Client: The target is a transcriptional regulator from Pseudomonas.

Its sequence: MQTTLKSAAELGELIRRARKAQNIRQDDAAGSIGVSENFLGKVERGSESVQWGKLFQVLDGLGLRLIVDLPDEVEKLPGEPEA

The starting binder: SNYIDIRITIPDEQIGKKTYRFDLFISDKDTPPVEIAEFTYINEPGKSSEADRRGYRMILKLARIAAAQGKKSVELSEELMIELFEIIAELNNQ

A model of the two together, with the target as the first chain:
């Protein structure tokens, strides 16, 4: 099964779990972050029409940081050939 | 501060052709990772889709950022997050 931005429900669930782990109500979190409760609800439900800048604002407001871990052999990858 | 991890791996590798996989990790539980993208890149002109090339370029960009910091990981800024997730969406809509 290919999980994608169509798996936005899984990212939204992570965000909801992070908010709940901090014991913050959705309306209080939205107010503190500076977004509407409806928007935060859309993010947590995985709505496909989420504005990306506001998504970052939600992550930042909840103290969540995104880390990308690179593969071990990343330094061996060649540059792109000429197109 | 809490982290949400995206791990990039190379699950399949052949001469001149590699498959790259992006997995999302929930760091505070024993929940298995969620695959959010996978693509195959062929390092020859004209052999990969535009989306696959964009995915590969993002990996190279992140590698350069990590290397400049002496690390194997990159904490995403807002700009990088937007760029990465737009690329992930493109990879999954091709």
């Amino acid at each position: 099964m290919q999980t994608t931005l169509k798996s936005a429900a899984e990212l939204g669930e992570l965000i909801r779990r992070a908010r709940k782990a901090q014991n913050i109500r959705q309306d209080d979190a939205a107010g503190s972050i500076g977004v509407s409760e409806n928007f935060l609800g859309k993010v947590e439900r995985g709505s496909e029409s989420v504005q990306w800048g506001k998504l970052f604002q939600v992550l930042d407001g909840l103290g969540l940081r995104l880390i990308v871990d690179l593969p071990d052999e990343v330094e061996k990858l060649p540059g792109e050939p000429e197109a | 501060s809490n982290y949400i991890d995206i791990r990039i791996t190379i699950p399949d590798e052949q001469i001149g052709k590699k498959t790259y996989r992006f997995d999302l990790f929930i760091s505070d539980k024993d929940t298995p990772p969620v695959e959010i993208a996978e693509f195959t890149y062929i390092n020859e002109p004209g052999k990969s889709s535009e989306a696959d090339r964009r995915g590969y370029r993002m990996i190279l960009k992140l590698a350069r950022i990590a290397a400049a910091q002496g690390k194997k990981s990159v904490e995403l800024s807002e700009e990088l997050m937007i760029e990465l997730f737009e690329i992930i969406a493109e990879l999954n809509n091709q």

Consultant: Every structure and binding outcome here comes from computed predictions rather than measurement.

Client: Round one makes the binder edits I4→Y and V34→F. I4, in the first strand, touches target L64 and L66 and makes backbone hydrogen bonds with target R65 and I67. V34, in the third strand, rests against target E10. What happens?

Consultant: Predicted binding is about the same, so the starting binder remains the parent sequence, the one that edits are made on. Y4 touches target A18 and L64 but loses those backbone bonds, while F34 still meets target E10. Binder D5 and I6 pick up bonds to target R65, which may compensate.

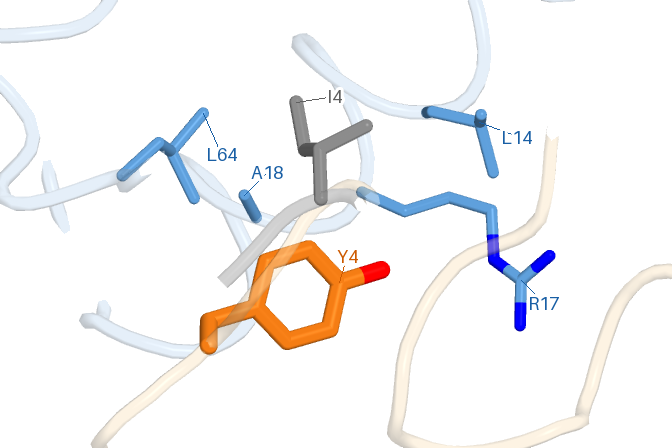
I4→Y near target L14, R17, A18 and L64, with the old binder laid onto the new pose, the old side chain gray, the new one orange and target residues blue. The close-ups each come from a single predicted structure, whose polar contacts are dashed; the discussion ignores those that don't recur across predictions.

Client: Round two pairs Y56→D with L91→V. Y56, in the binder's first helix, lies against target L77 and E80 and hydrogen-bonds to the backbone of target P78. L91, in the second helix, only grazes target Q2.

Consultant: The model sees little difference, and neither edit is kept. Neither new residue holds a steady contact, and binder R57 loses its salt bridge to target E80. These contacts with the target's tail may count for little, or new packing on target L70 may offset them.

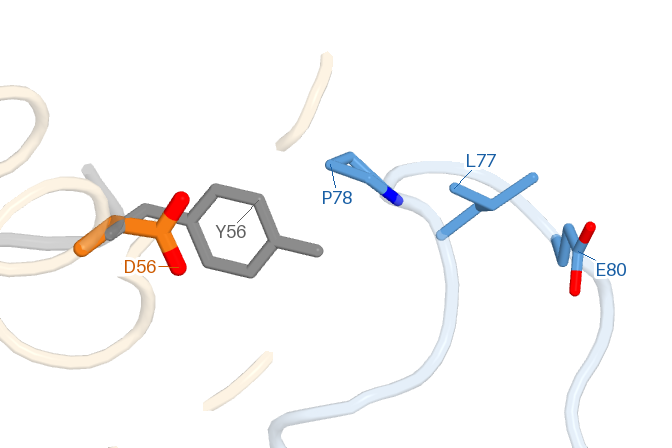
Y56→D with target L77, P78 and E80.

Client: What about I10→F and K72→N, both in binder loops, in round three? I10 touches target P71 and E73. K72 hydrogen-bonds to the backbones of target L70 and D72 and forms a salt bridge with target E75.

Consultant: The prediction holds level, and the parent sequence stays. The larger F10 also reaches target V74 and L77, while N72 retains only the backbone bond to target L70. The effects could cancel, or both could be minor.

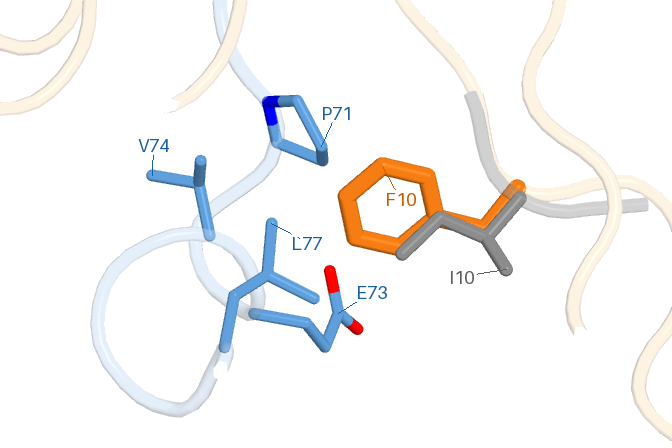
I10→F beside target P71, E73, V74 and L77.

Client: Round four tries the loop edits T31→I and P45→S. T31 brushes target R17, and P45 sits against target P81.

Consultant: There is no clear predicted gain or loss, so both are dropped. I31 only skims target L14 and R17, and S45 hydrogen-bonds to the backbone of target E82. A bond so near the chain's end probably adds little, since water competes for exposed groups.

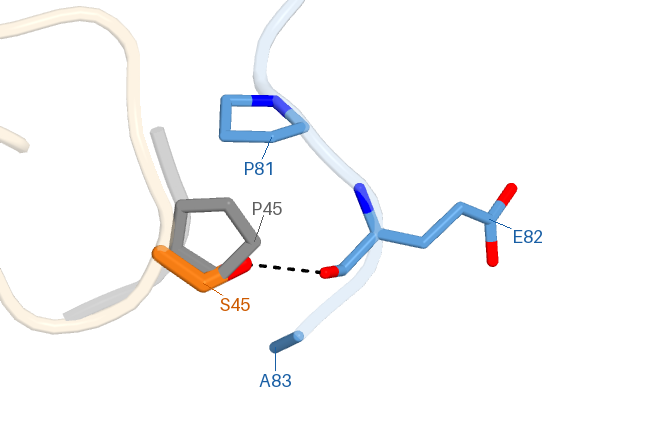
P45→S with target P81, E82 and A83.

Client: Round five combines D5→W and A89→E. D5, in the first strand, lies near the similarly charged target D69. A89, in the second helix, has no steady target contact.

Consultant: This is a large predicted gain, and both edits enter the parent sequence. W5 lies across target I67 and D69, E89 reaches target L5, and binder I4 adds packing against target L11 and L14. Relief of charge repulsion could explain it, as could the helix's new contact, but this round cannot separate the edits.

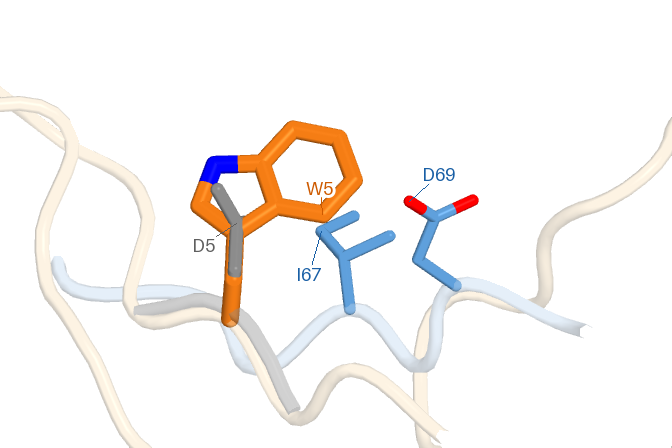
D5→W beside target I67 and D69.

Client: Round six is V74→A, in the binder's fourth strand, where the valine pairs its backbone with target V68.

Consultant: By the model, it is about as likely to bind, and the valine stays. A74 makes the same hydrogen bond, which uses main-chain atoms and so presumably tolerates a smaller side chain.

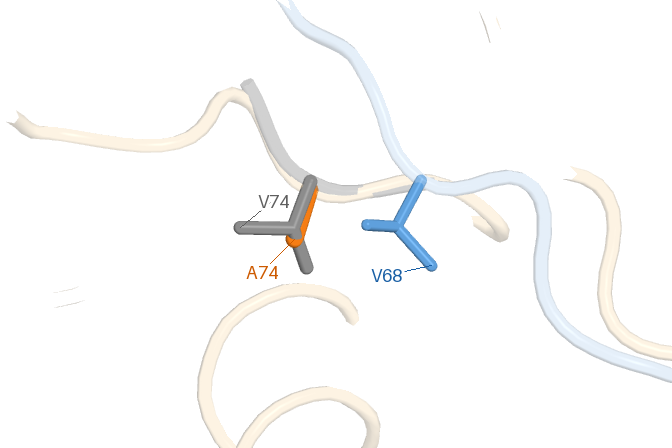
Binder V74→A next to target V68.

Client: And E75→D in round seven? Binder E75, in that same strand, touches target I67 and R65 and forms a salt bridge with the arginine.

Consultant: Predicted binding hardly moves, leaving the parent sequence as it is. D75 keeps the salt bridge and the contact with target I67. Either length of acidic side chain appears to serve.

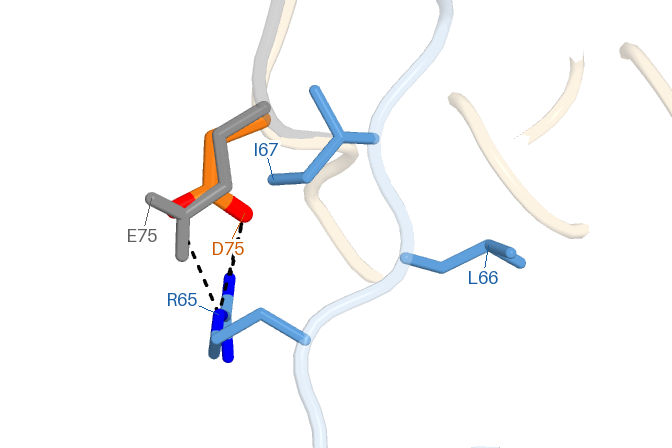
Binder E75→D with target R65, L66 and I67.

Client: Round eight makes F85→M in the second helix. The phenylalanine sits against target S7, L11 and W52.

Consultant: The design is far less likely to bind, by the model, so F85 stays. Of those partners, M85 retains only W52, and binder I4 also loses target L11. The broad, rigid ring probably fills the space between the target's helices better than a slender, flexible methionine.

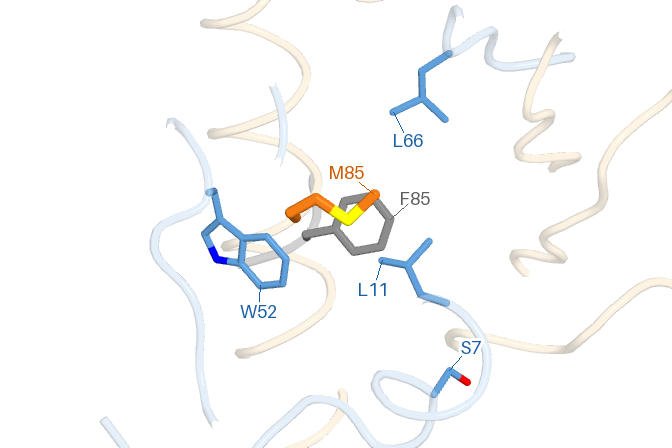
F85→M among target S7, L11, W52 and L66.

Client: Round nine is I82→M, a turn earlier in that helix, where the isoleucine touches target W52.

Consultant: That brings a predicted loss and is not kept. M82 still touches target W52, so the contacts don't explain the result. The branched isoleucine may simply fit the ring more snugly.

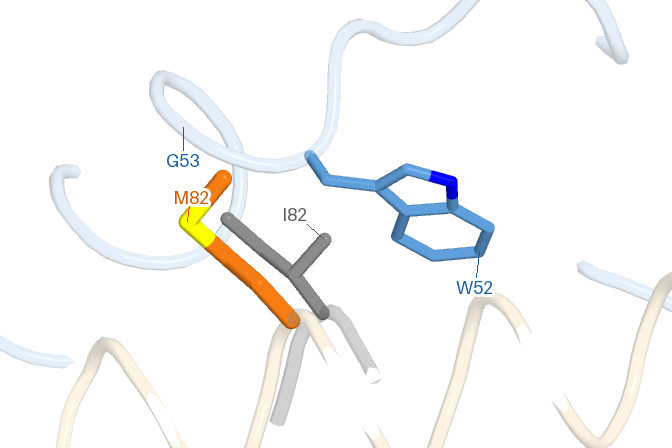
I82→M beside target W52 and G53.

Client: How does E44→F fare in round ten? This binder loop residue makes only glancing contact with target P81.

Consultant: The model rates it less likely to bind, and E44 is retained. F44 finds no steady partner, and the binder shifts, gaining contacts with target D69, L77 and P78 while losing others with target K6, E10 and R17. Loosening the hold on the target's first helix may be the cost.

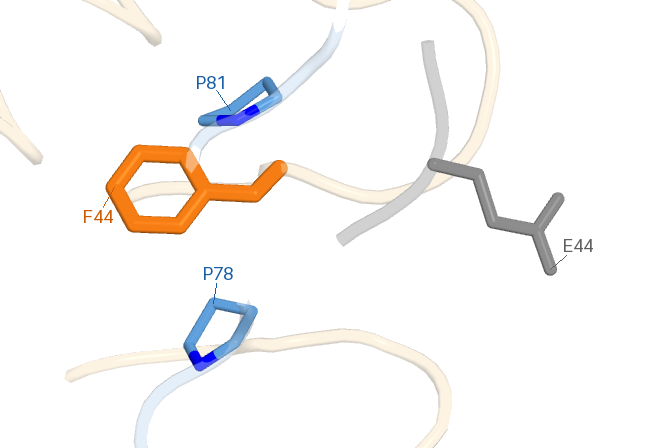
E44→F near target P78 and P81, with the old binder laid onto the new pose.

Client: Round eleven joins Y56→M and L76→A. Y56 contacts target L77, P78 and E80. L76, in the loop after the binder's fourth strand, bonds to the backbone of target L66 and nestles against target L66 and V68.

Consultant: The pair gives a large predicted loss and is discarded. M56 touches target L77, P78 and P81, while A76 keeps its hold on target L66 but loses V68. Since an earlier replacement of Y56 is tolerated, I suspect the gap left by the leucine, though neither edit is tested alone.

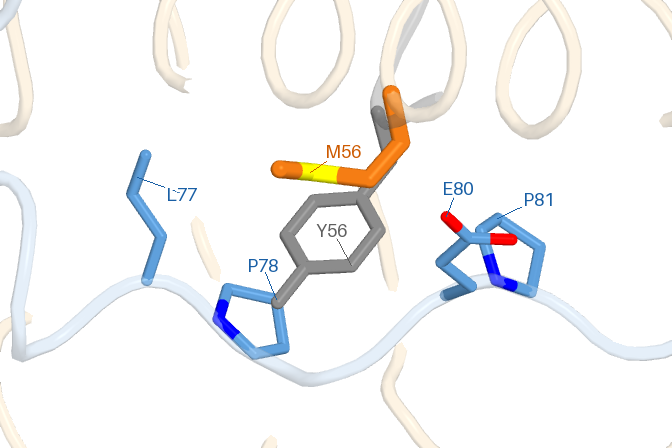
Y56→M with target L77, P78, E80 and P81.

Client: Round twelve is L62→I in the binder's first helix. The leucine leans on target V68.

Consultant: It comes out about even in the prediction, so L62 stays. I62 touches both V68 and L70 on the target, suggesting that either hydrophobic shape fits.

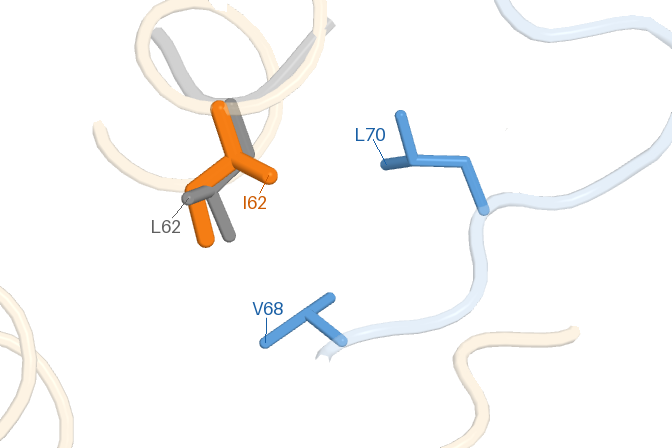
L62→I beside target V68 and L70.

Client: Round thirteen revisits I10→F, now with R57→D. In this parent sequence I10 touches target P71, and R57, in the first helix, lies against target E80 in a salt bridge.

Consultant: Predicted binding is essentially unchanged, and neither edit carries forward. F10 again spreads over target P71, E73, V74 and L77, while D57 has no steady partner. As in round two, the salt bridge looks dispensable, though the added packing could mask a cost.

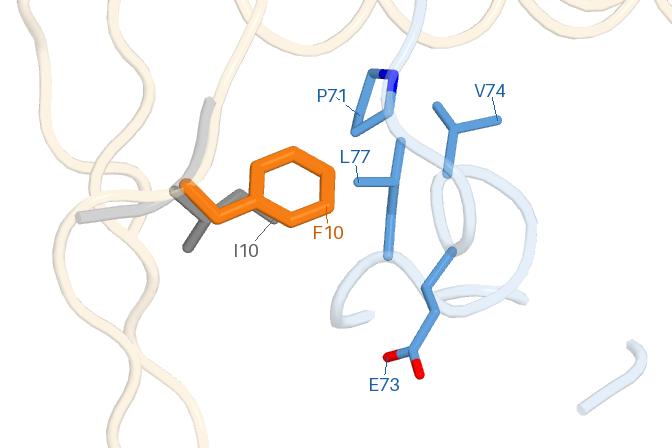
I10→F with target P71, E73, V74 and L77.

Client: Round fourteen makes E89→Q. The binder's glutamate rests against target L5.

Consultant: A large predicted loss follows, so E89 remains. Q89 touches target T3 instead, and other binder residues lose packing on target E10 and L11. Glutamine is nearly the same size but neutral, so the carboxylate seems important, although no salt bridge appears to account for it.

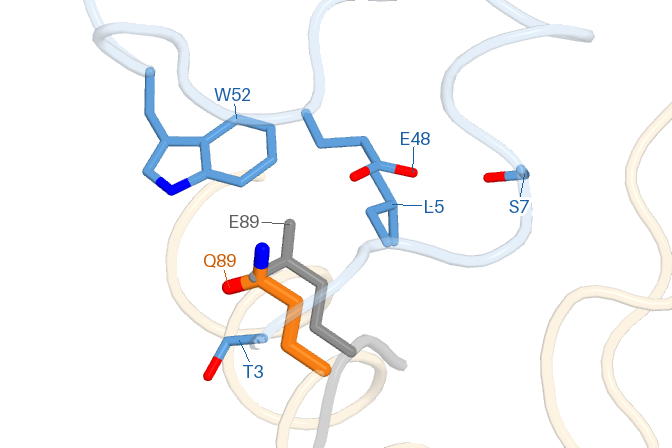
E89→Q among target T3, L5, S7, E48 and W52.

Client: Round fifteen is W5→D, restoring the starting residue. The tryptophan covers target I67 and D69.

Consultant: This design is more likely to bind, by the model, and becomes the parent sequence. D5 again sits near the like charge of target D69, so its own contacts don't explain the gain. Elsewhere, binder Y20 and F22 gain packing on target L77, while binder L24 loses contact with the target's first helix. With A89→E now the only difference from the start, round five's gain can be credited to that edit.

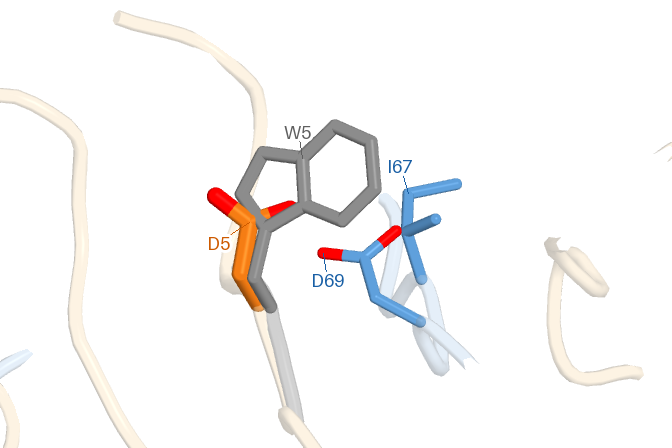
W5→D beside target I67 and D69.

Client: Round sixteen tries R57→Y, replacing the arginine that pairs with target E80.

Consultant: No real change is predicted, and R57 stays. Y57 lies against target E80 and P81 without a salt bridge, another sign that this position needs no positive charge.

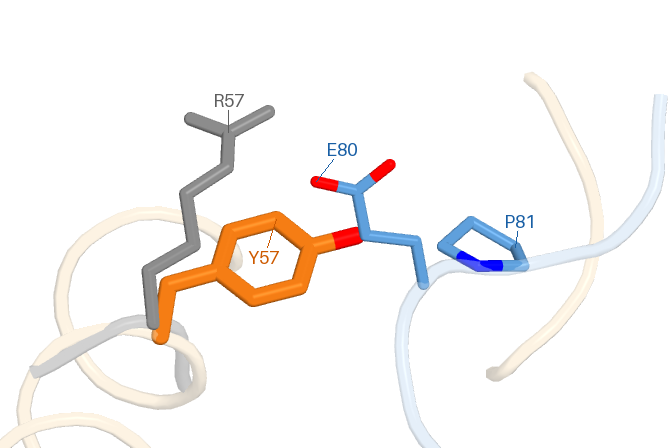
R57→Y with target E80 and P81.

Client: What of D12→E in round seventeen? Binder D12 sits in a loop near target E73, another acid.

Consultant: The model puts it level with the parent sequence, which stands. E12 remains close to target E73, so any repulsion presumably persists.

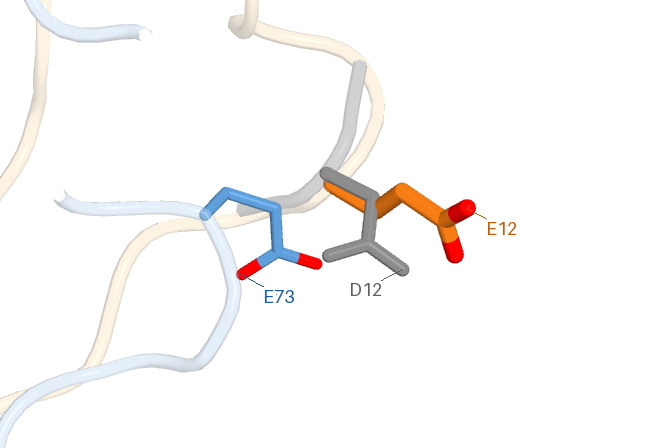
D12→E near target E73.

Client: Round eighteen combines R7→H and M81→F. R7, in the first strand, scarcely reaches target D69. M81, in the second helix, is tucked among target W52, L55, F56, L59 and L66.

Consultant: The result is a predicted loss, and both are set aside. H7 touches and hydrogen-bonds to target D69, and F81 keeps methionine's partners, but binder I4 loses target L14. A rigid ring may fit this pocket less well than a flexible chain, though the histidine could also be responsible.

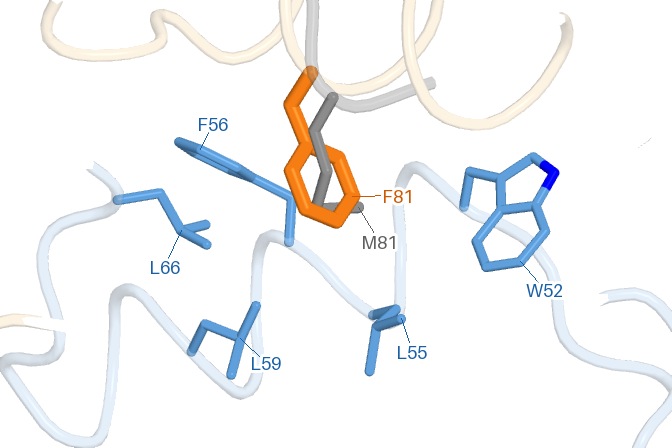
M81→F among target W52, L55, F56, L59 and L66.

Client: Which design comes out best overall?

Consultant: The parent sequence from round fifteen, which is the starting binder with A89→E alone. It shows a large predicted gain over the start, with a confidently modelled interface in which E89 touches target L5 and W52 and hydrogen-bonds to the tryptophan.

Its sequence: SNYIDIRITIPDEQIGKKTYRFDLFISDKDTPPVEIAEFTYINEPGKSSEADRRGYRMILKLARIAAAQGKKSVELSEELMIELFEIIEELNNQ

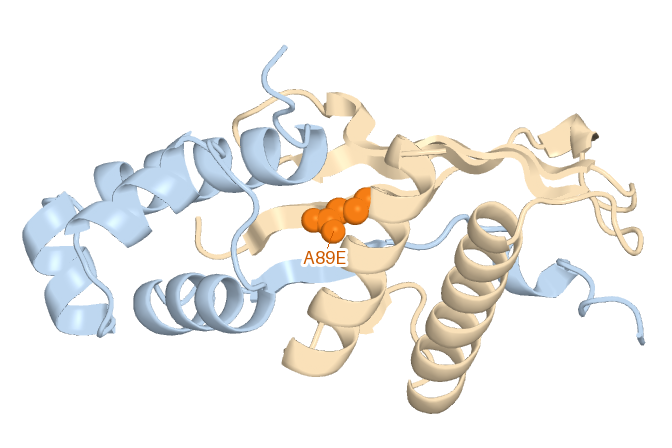
The whole final complex, with the target pale blue, the binder pale orange and the A89→E side chain as orange spheres.

Client: So what does this target want from a binder?

Consultant: The predictions favor backbone pairing along both edges of the target strand running from R65 to D69. Binder N2, I4, I6 and I8 take one edge, and binder V74 and L76 the other, with hydrophobic side chains such as I4, I6 and L76 covering target L66 and V68.

The clearest side-chain preferences lie in the binder's second helix, around target W52. The model favors glutamate at 89 over alanine or glutamine, and prefers both the aromatic F85 and the branched I82 to methionine. Keeping a flexible M81 and a full-sized L76 also looks sensible, though that evidence comes from paired edits.

The predictions argue against tryptophan at binder position 5 and phenylalanine at 44, and extra contacts toward the target's tail bring no reliable benefit. Binder positions 57, 62, 74 and 75 tolerate the replacements tried, whereas at 82, 85 and 89 even conservative edits bring a predicted loss.